Side-chain changes in a minibinder against a histidine kinase

The starting design was a 63-residue minibinder whose two helices, joined by a loop, lay against a largely helical surface of a histidine kinase from Acidobacteriota.

Target sequence: METTPDLTLPDLALPDLTTQCLIHDLNNIFQILMEAADLLSDDPRWESLSATIFRSIERGRDITLSMQAANHGSAPLETVLDKAVTFVQDSVAMHHGPKIGFACDIEPGIVLHHPWGWERVLLNLFLNSVHAMPRGGTISVRARRTDREFEMVVADDGLGIAPDLLPRIFQPNSSTRIGGGLGLHIVNSIVKSEDGTVSAANRETGGAEFTITIPTDSAISRASA

Starting binder sequence: MSDSDDDERTKRNVELAKKLITAAQERLRKMLEKDKLSDNAVGEIEALLSELEEIKEELDANA

All structures and outcomes described here were predicted by computation, and none was checked by experiment.

The binder's first helix laid A17, L20, A24, L28 and M31 along a hydrophobic stripe running from target L40 to L22. Its second helix placed L52 against target L33, I55 against target T52 and I53, and L59 among target L40, W46 and L49. Polar contacts joined binder D7 and T10 to target R45 and D43, and binder E44 and E51 to target R59. This design was the initial baseline, meaning the best so far. Each trial mutated the binder, and its mutations were kept only if they improved on the baseline.

In trial 1, the model gave T10R+L20R essentially unaltered binding. On the first helix, R10 still touched target D43 but lost the threonine's hydrogen bond. R20 stayed against target I32 and A36 and formed a salt bridge with target E35, as arginine's long aliphatic stem and charged tip allow. Binder E44 lost its salt bridge, so gains and losses may have cancelled.

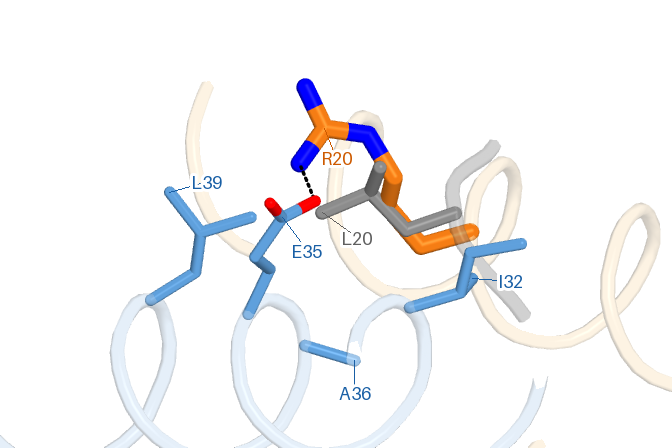
L20R near target I32, E35, A36 and L39, with the old side chain gray, the new one orange and target residues blue. Each close-up shows one of several predicted models, with close polar atoms joined by dashes; some don't hold up in repeat predictions, and the text doesn't count them.

In trial 2, L37I+L52T left the binder on par with the baseline in predicted binding. In the loop, I37 met target L22 as leucine had. On the second helix, the shorter, more polar T52 hardly reached target L33, suggesting that the leucine's contact there was dispensable.

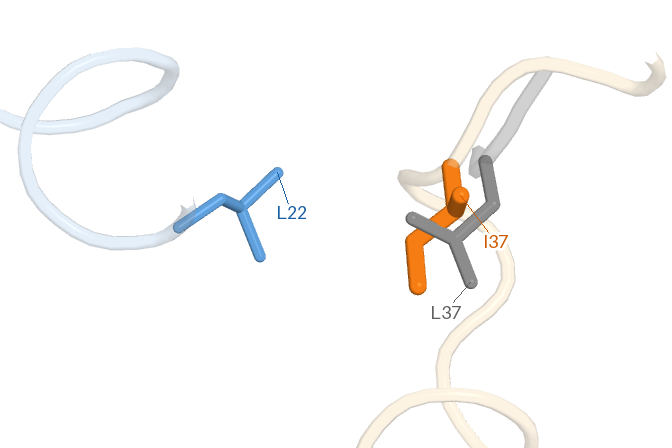
L37I beside target L22.

Introducing L48H+E58W in trial 3 led to far looser predicted binding. Both sites were on the second helix, where L48 had rested against target S56 and E58 against target L49. The variant could not be placed reliably, so its contacts are unknown. A polar ring at 48 or a bulky one at 58 may have fitted poorly.

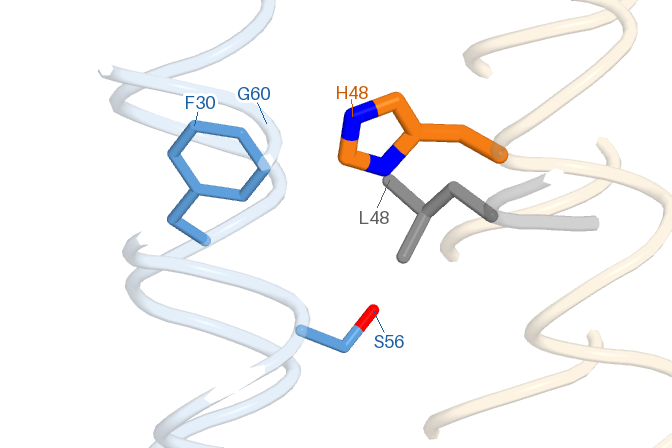
L48H near target F30, S56 and G60.

When A17S+L20F was made in trial 4, computed affinity slipped. S17 retained alanine's contacts with target A36, L39 and L40 and hydrogen-bonded to the backbone of that A36. F20 kept leucine's partners and also reached target L39. The added contacts do not explain the decline, although a hydroxyl in a nonpolar site or a rigid ring could have carried a cost.

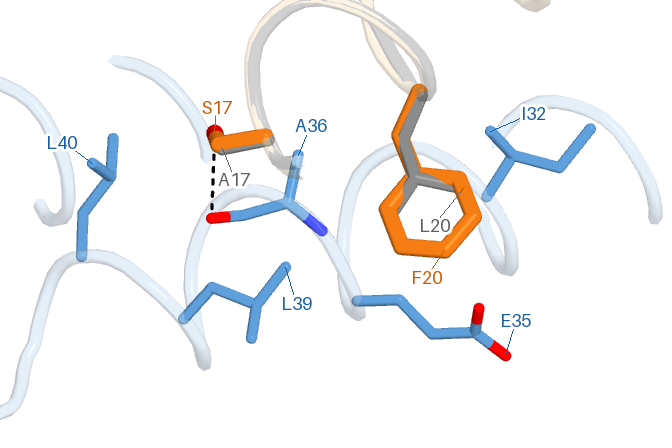
A17S+L20F among target I32, E35, A36, L39 and L40.

Predicted binding strength for L59W+N62I, in trial 5, was far below the baseline. Near the end of the second helix, L59 had nestled among target L40, W46 and L49, with N62 also against the tryptophan. No dependable bound arrangement emerged. The large indole may have overfilled the leucine's site, but its effect could not be separated from that of N62I.

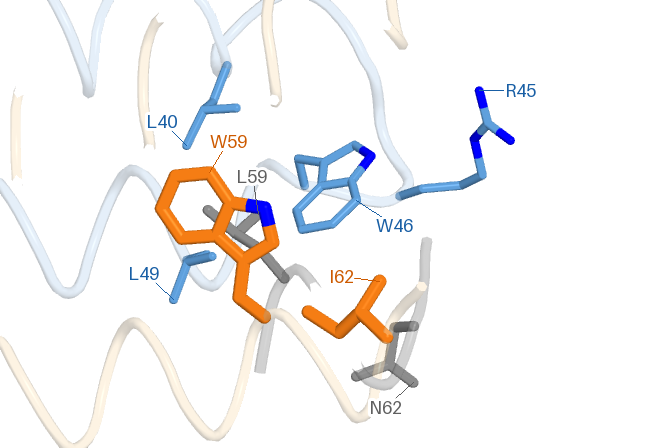
L59W+N62I near target L40, R45, W46 and L49.

For A24T+M31F, in trial 6, the model returned much the same binding. T24 touched target L33 as alanine had, and F31 added target D25 to methionine's contacts with target L22 and L26. Binder L37, meanwhile, let go of target L22. This stretch of the first helix apparently had room for larger side chains, without a net benefit.

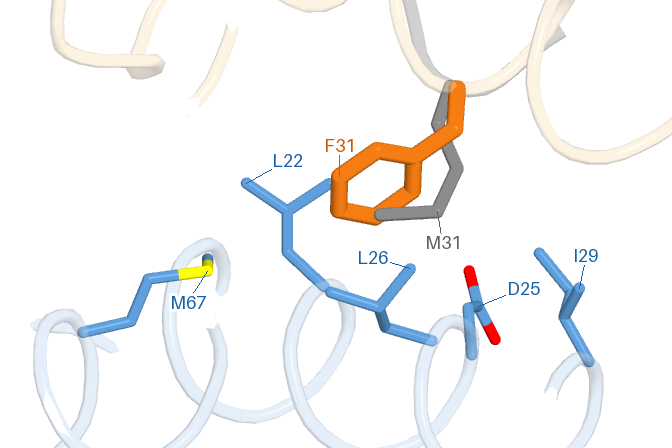
M31F with target L22, D25, L26, I29 and M67.

In trial 7, E51F+A63S made the binder inferior to the baseline in predicted binding. On the second helix, E51 had offered a hydrogen bond to target S56 and a salt bridge to target R59. Phenylalanine could supply neither and merely leaned on target T52 and S56. The binder shifted, and its E44 also lost target R59. Since residue 63 only grazed target W46 in either form, the lost polar pairing was the likelier cause.

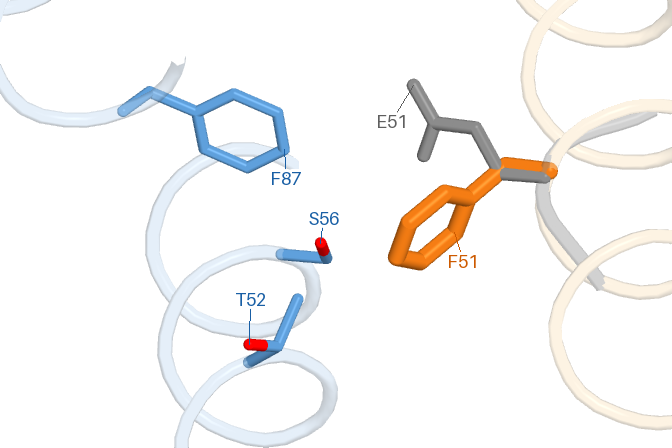
E51F with target T52, S56 and F87.

Introducing T10S+D35Y in trial 8 brought tighter predicted binding. Loop residue D35 had lacked a lasting partner, whereas Y35 lay across target T18, C21, L22 and D25, hydrogen-bonding to D25 and the backbone of C21 and L22. Replacing an acid near an acidic target residue with a ring bearing a hydroxyl plausibly suited this mixed surface. S10 kept the hydrogen bond to target D43 and added one to target R45, so either mutation could have contributed. Both entered the new baseline.

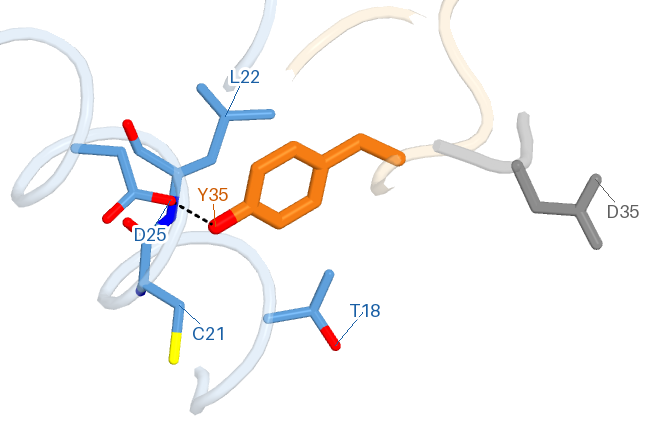
D35Y beside target T18, C21, L22 and D25.

With D7Y+L59E in trial 9, modelled affinity fell steeply. Y7, near the binder's N-terminus, gave up the salt bridge and only brushed target R45. E59 remained beside target W46 and L49 but lost target L40. A carboxylate is costly to bury among hydrophobic groups, which may account for much of the fall.

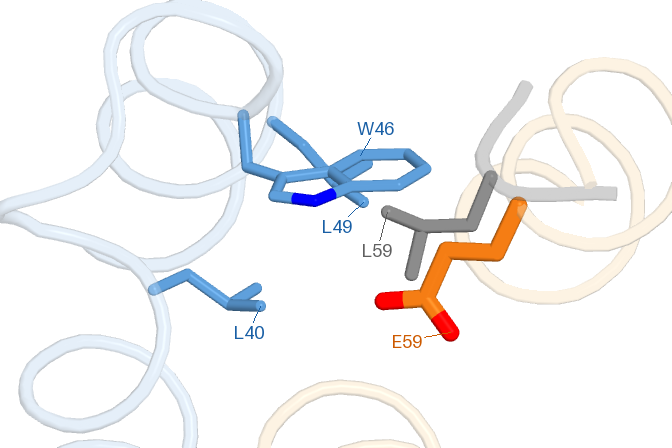
L59E near target L40, W46 and L49.

In trial 10, predicted binding strength for L37F+I55L was lower than the baseline's. F37 kept the loop's contact with target L22 and extended to target M67, while L55 added target L49 to isoleucine's contacts with target T52 and I53. No lost contact accounted for the result; the altered shapes may simply have fitted less well.

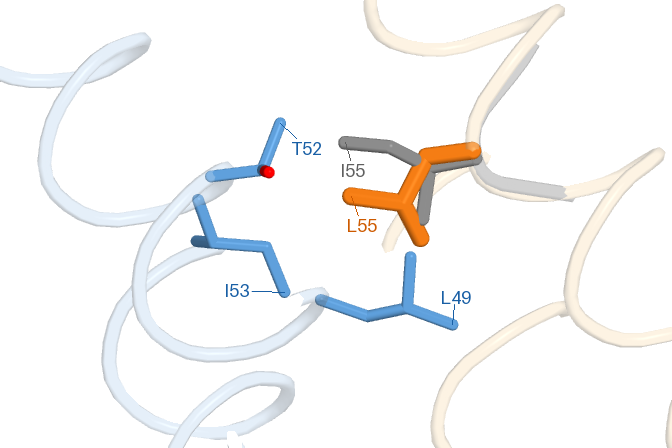
I55L against target L49, T52 and I53.

The model indicated about equal binding for Y35W+E44Q in trial 11. W35 covered target T18, C21 and L22 but lacked tyrosine's hydrogen bonds. Q44 stayed against target I63 without the salt bridge to target R59, and binder K34 lost its bridge to target D25. Tolerance of these losses suggested that aromatic coverage at 35 mattered more than its hydrogen bonds. Tyrosine was retained.

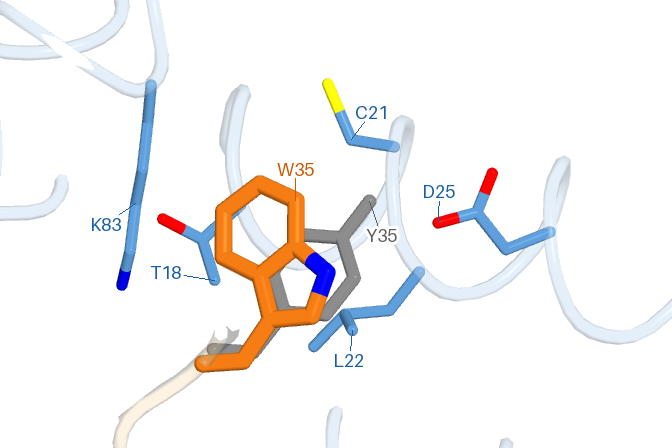
Y35W with target T18, C21, L22, D25 and K83.

In trial 12, M31I+L59Y put the binder behind the baseline in predicted binding. I31 preserved methionine's contacts with target L22, D25, L26 and I29, and Y59 preserved leucine's with target L40, W46 and L49. However, binder N13 and A17 lost touch with target L39, which binder L16 now met. The larger ring at 59 may have disturbed this end of the interface.

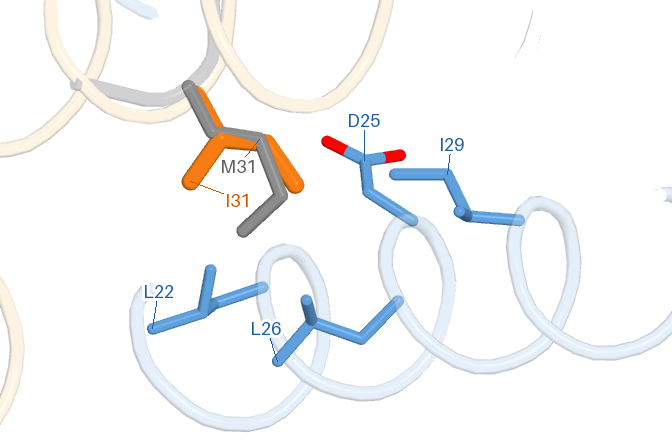
M31I beside target L22, D25, L26 and I29.

Introducing N13F+I55F in trial 13 resulted in much looser predicted binding. F13 left asparagine's partner, target L39, for target A36 and L40, while F55 added target S56 to its contacts with target T52 and I53. The binder moved, its S10 losing the hydrogen bond to target D43 and its A17 parting from target A36 and L39. Added bulk on both helices probably displaced the original fit.

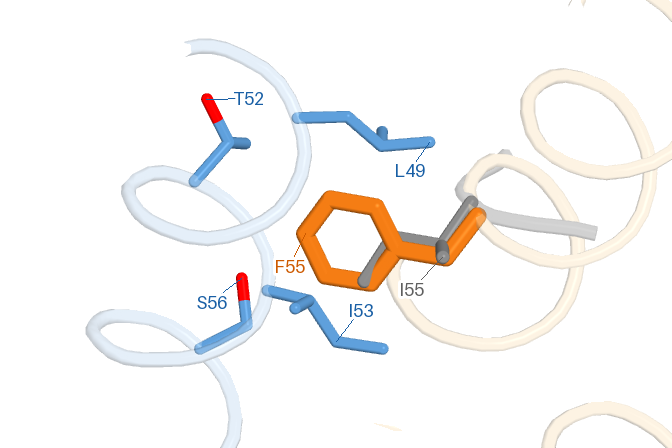
I55F with target L49, T52, I53 and S56.

When L28Y+M31I was made in trial 14, computed affinity climbed. Late in the first helix, L28 had touched only target I29, but Y28 spanned target L26 as well. I31 gave up target I29 while holding target L22, D25 and L26. Binder L48 and I55 gained target R59 and L49, respectively, and binder E51 lost its hydrogen bond to target S56. The broad ring and compact isoleucine may have shared this hydrophobic patch more effectively, though neither was tried alone. Both joined the baseline.

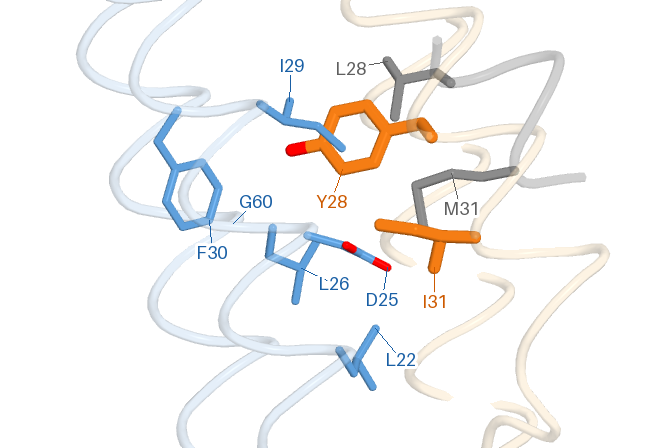
L28Y+M31I among target L22, D25, L26, I29, F30 and G60.

Predicted binding strength for A23K+K36R, in trial 15, was about level with that baseline. On the first helix, K23 reached target I32, which alanine had not, to no evident advantage. Loop residue 36 had no persistent partner as either lysine or arginine, consistent with a peripheral position.

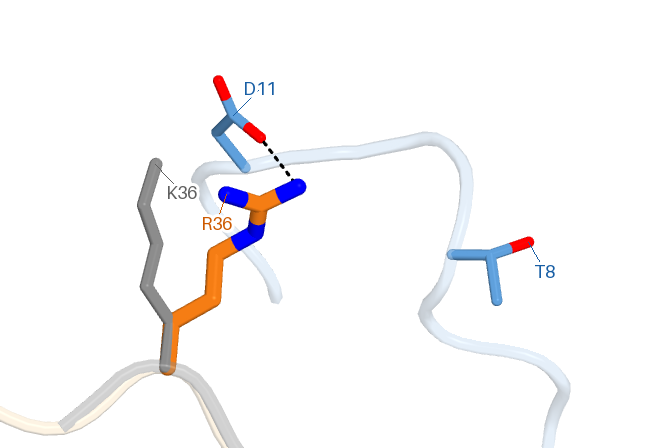
K36R with target T8 and D11.

In trial 16, the model showed little change in binding for E54S+A63I. Position 54 on the second helix stayed clear of the target before and after. The terminal I63 skimmed target R45 as well as W46, and binder I45 gained a contact with target I63, apparently too little to matter.

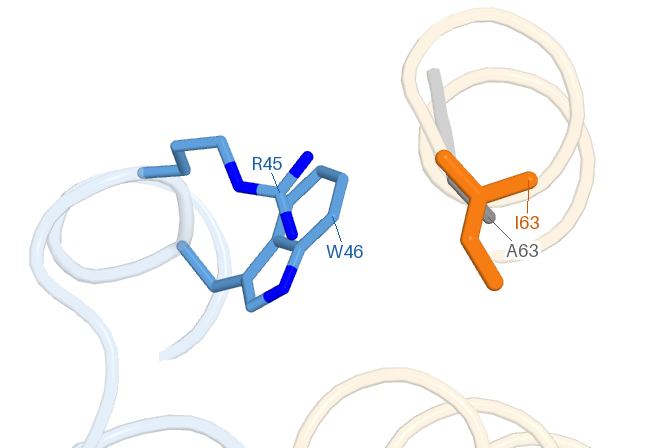
A63I near target R45 and W46.

In trial 17, I55L+N62F left the binder far inferior to the baseline in predicted binding. L55 kept isoleucine's contacts with target L49, T52 and I53, F62 replaced asparagine against target W46, and binder E51 regained its hydrogen bond. These contacts do not explain the drop. Leucine at 55 had now appeared in two weaker variants, hinting that isoleucine's branching fitted better, although F62 could also have been responsible.

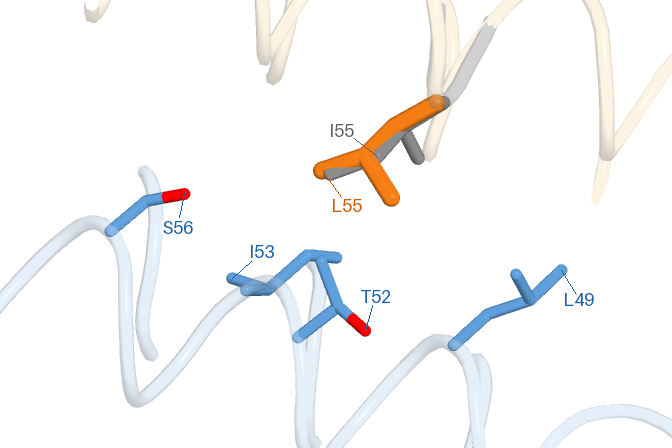
I55L with target L49, T52, I53 and S56.

Introducing D7E+K36R in trial 18 held predicted binding roughly steady. Binder D7 no longer had a stable partner in this baseline, and the longer E7 restored the salt bridge to target R45. R36 again made no lasting contact. The bridge lay at the edge of the interface, where competition from water may have limited its value.

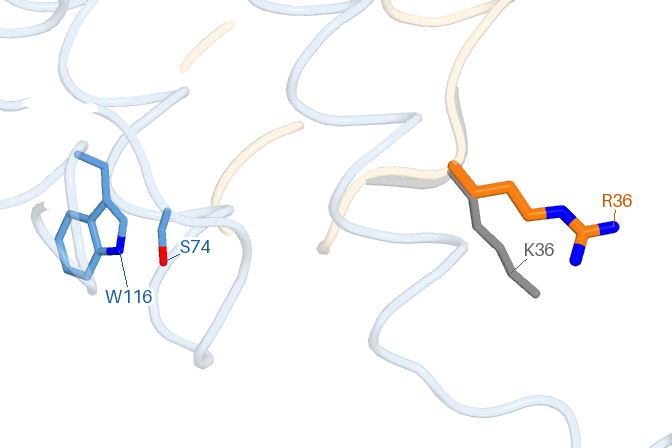
K36R with target S74 and W116.

The best design was therefore that of trial 14, carrying T10S+L28Y+M31I+D35Y. Its modelled interface was confident, and its predicted binding was far better than that of the start.

Final binder sequence: MSDSDDDERSKRNVELAKKLITAAQERYRKILEKYKLSDNAVGEIEALLSELEEIKEELDANA

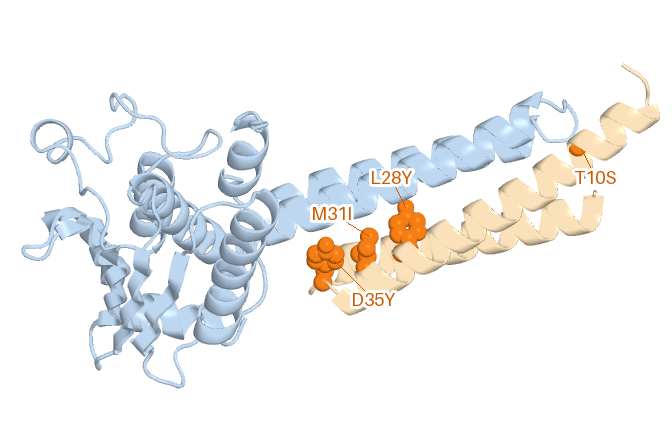
The final complex, with the target pale blue, the binder pale orange and side chains that differ from the start as orange spheres.

Taken together, the predictions favored broad coverage of the target surface from T18 to I29: an aromatic residue at binder position 35, where tyrosine and tryptophan both served, and tyrosine at 28 paired with isoleucine at 31. Farther along, they favored the original aliphatic side chains, with binder A17 against target A36, L39 and L40, binder I55 against target L49, T52 and I53, and binder L59 among target L40, W46 and L49. Leucine at binder 20 and 48 completed this surface, although 20 also accepted arginine. The favored polar partners were serine at binder 10 for target D43 and R45, and glutamate at binder 51 for target R59.

The predictions argued against large rings at binder 13, 20, 51, 55, 58, 59 and 62, against a charge at 59, and against even leucine at 55. Because mutations came in pairs, each of these cautions is an inference. Peripheral changes at binder 23, 36 and 54 offered little, and extra contacts alone were a poor guide to predicted binding.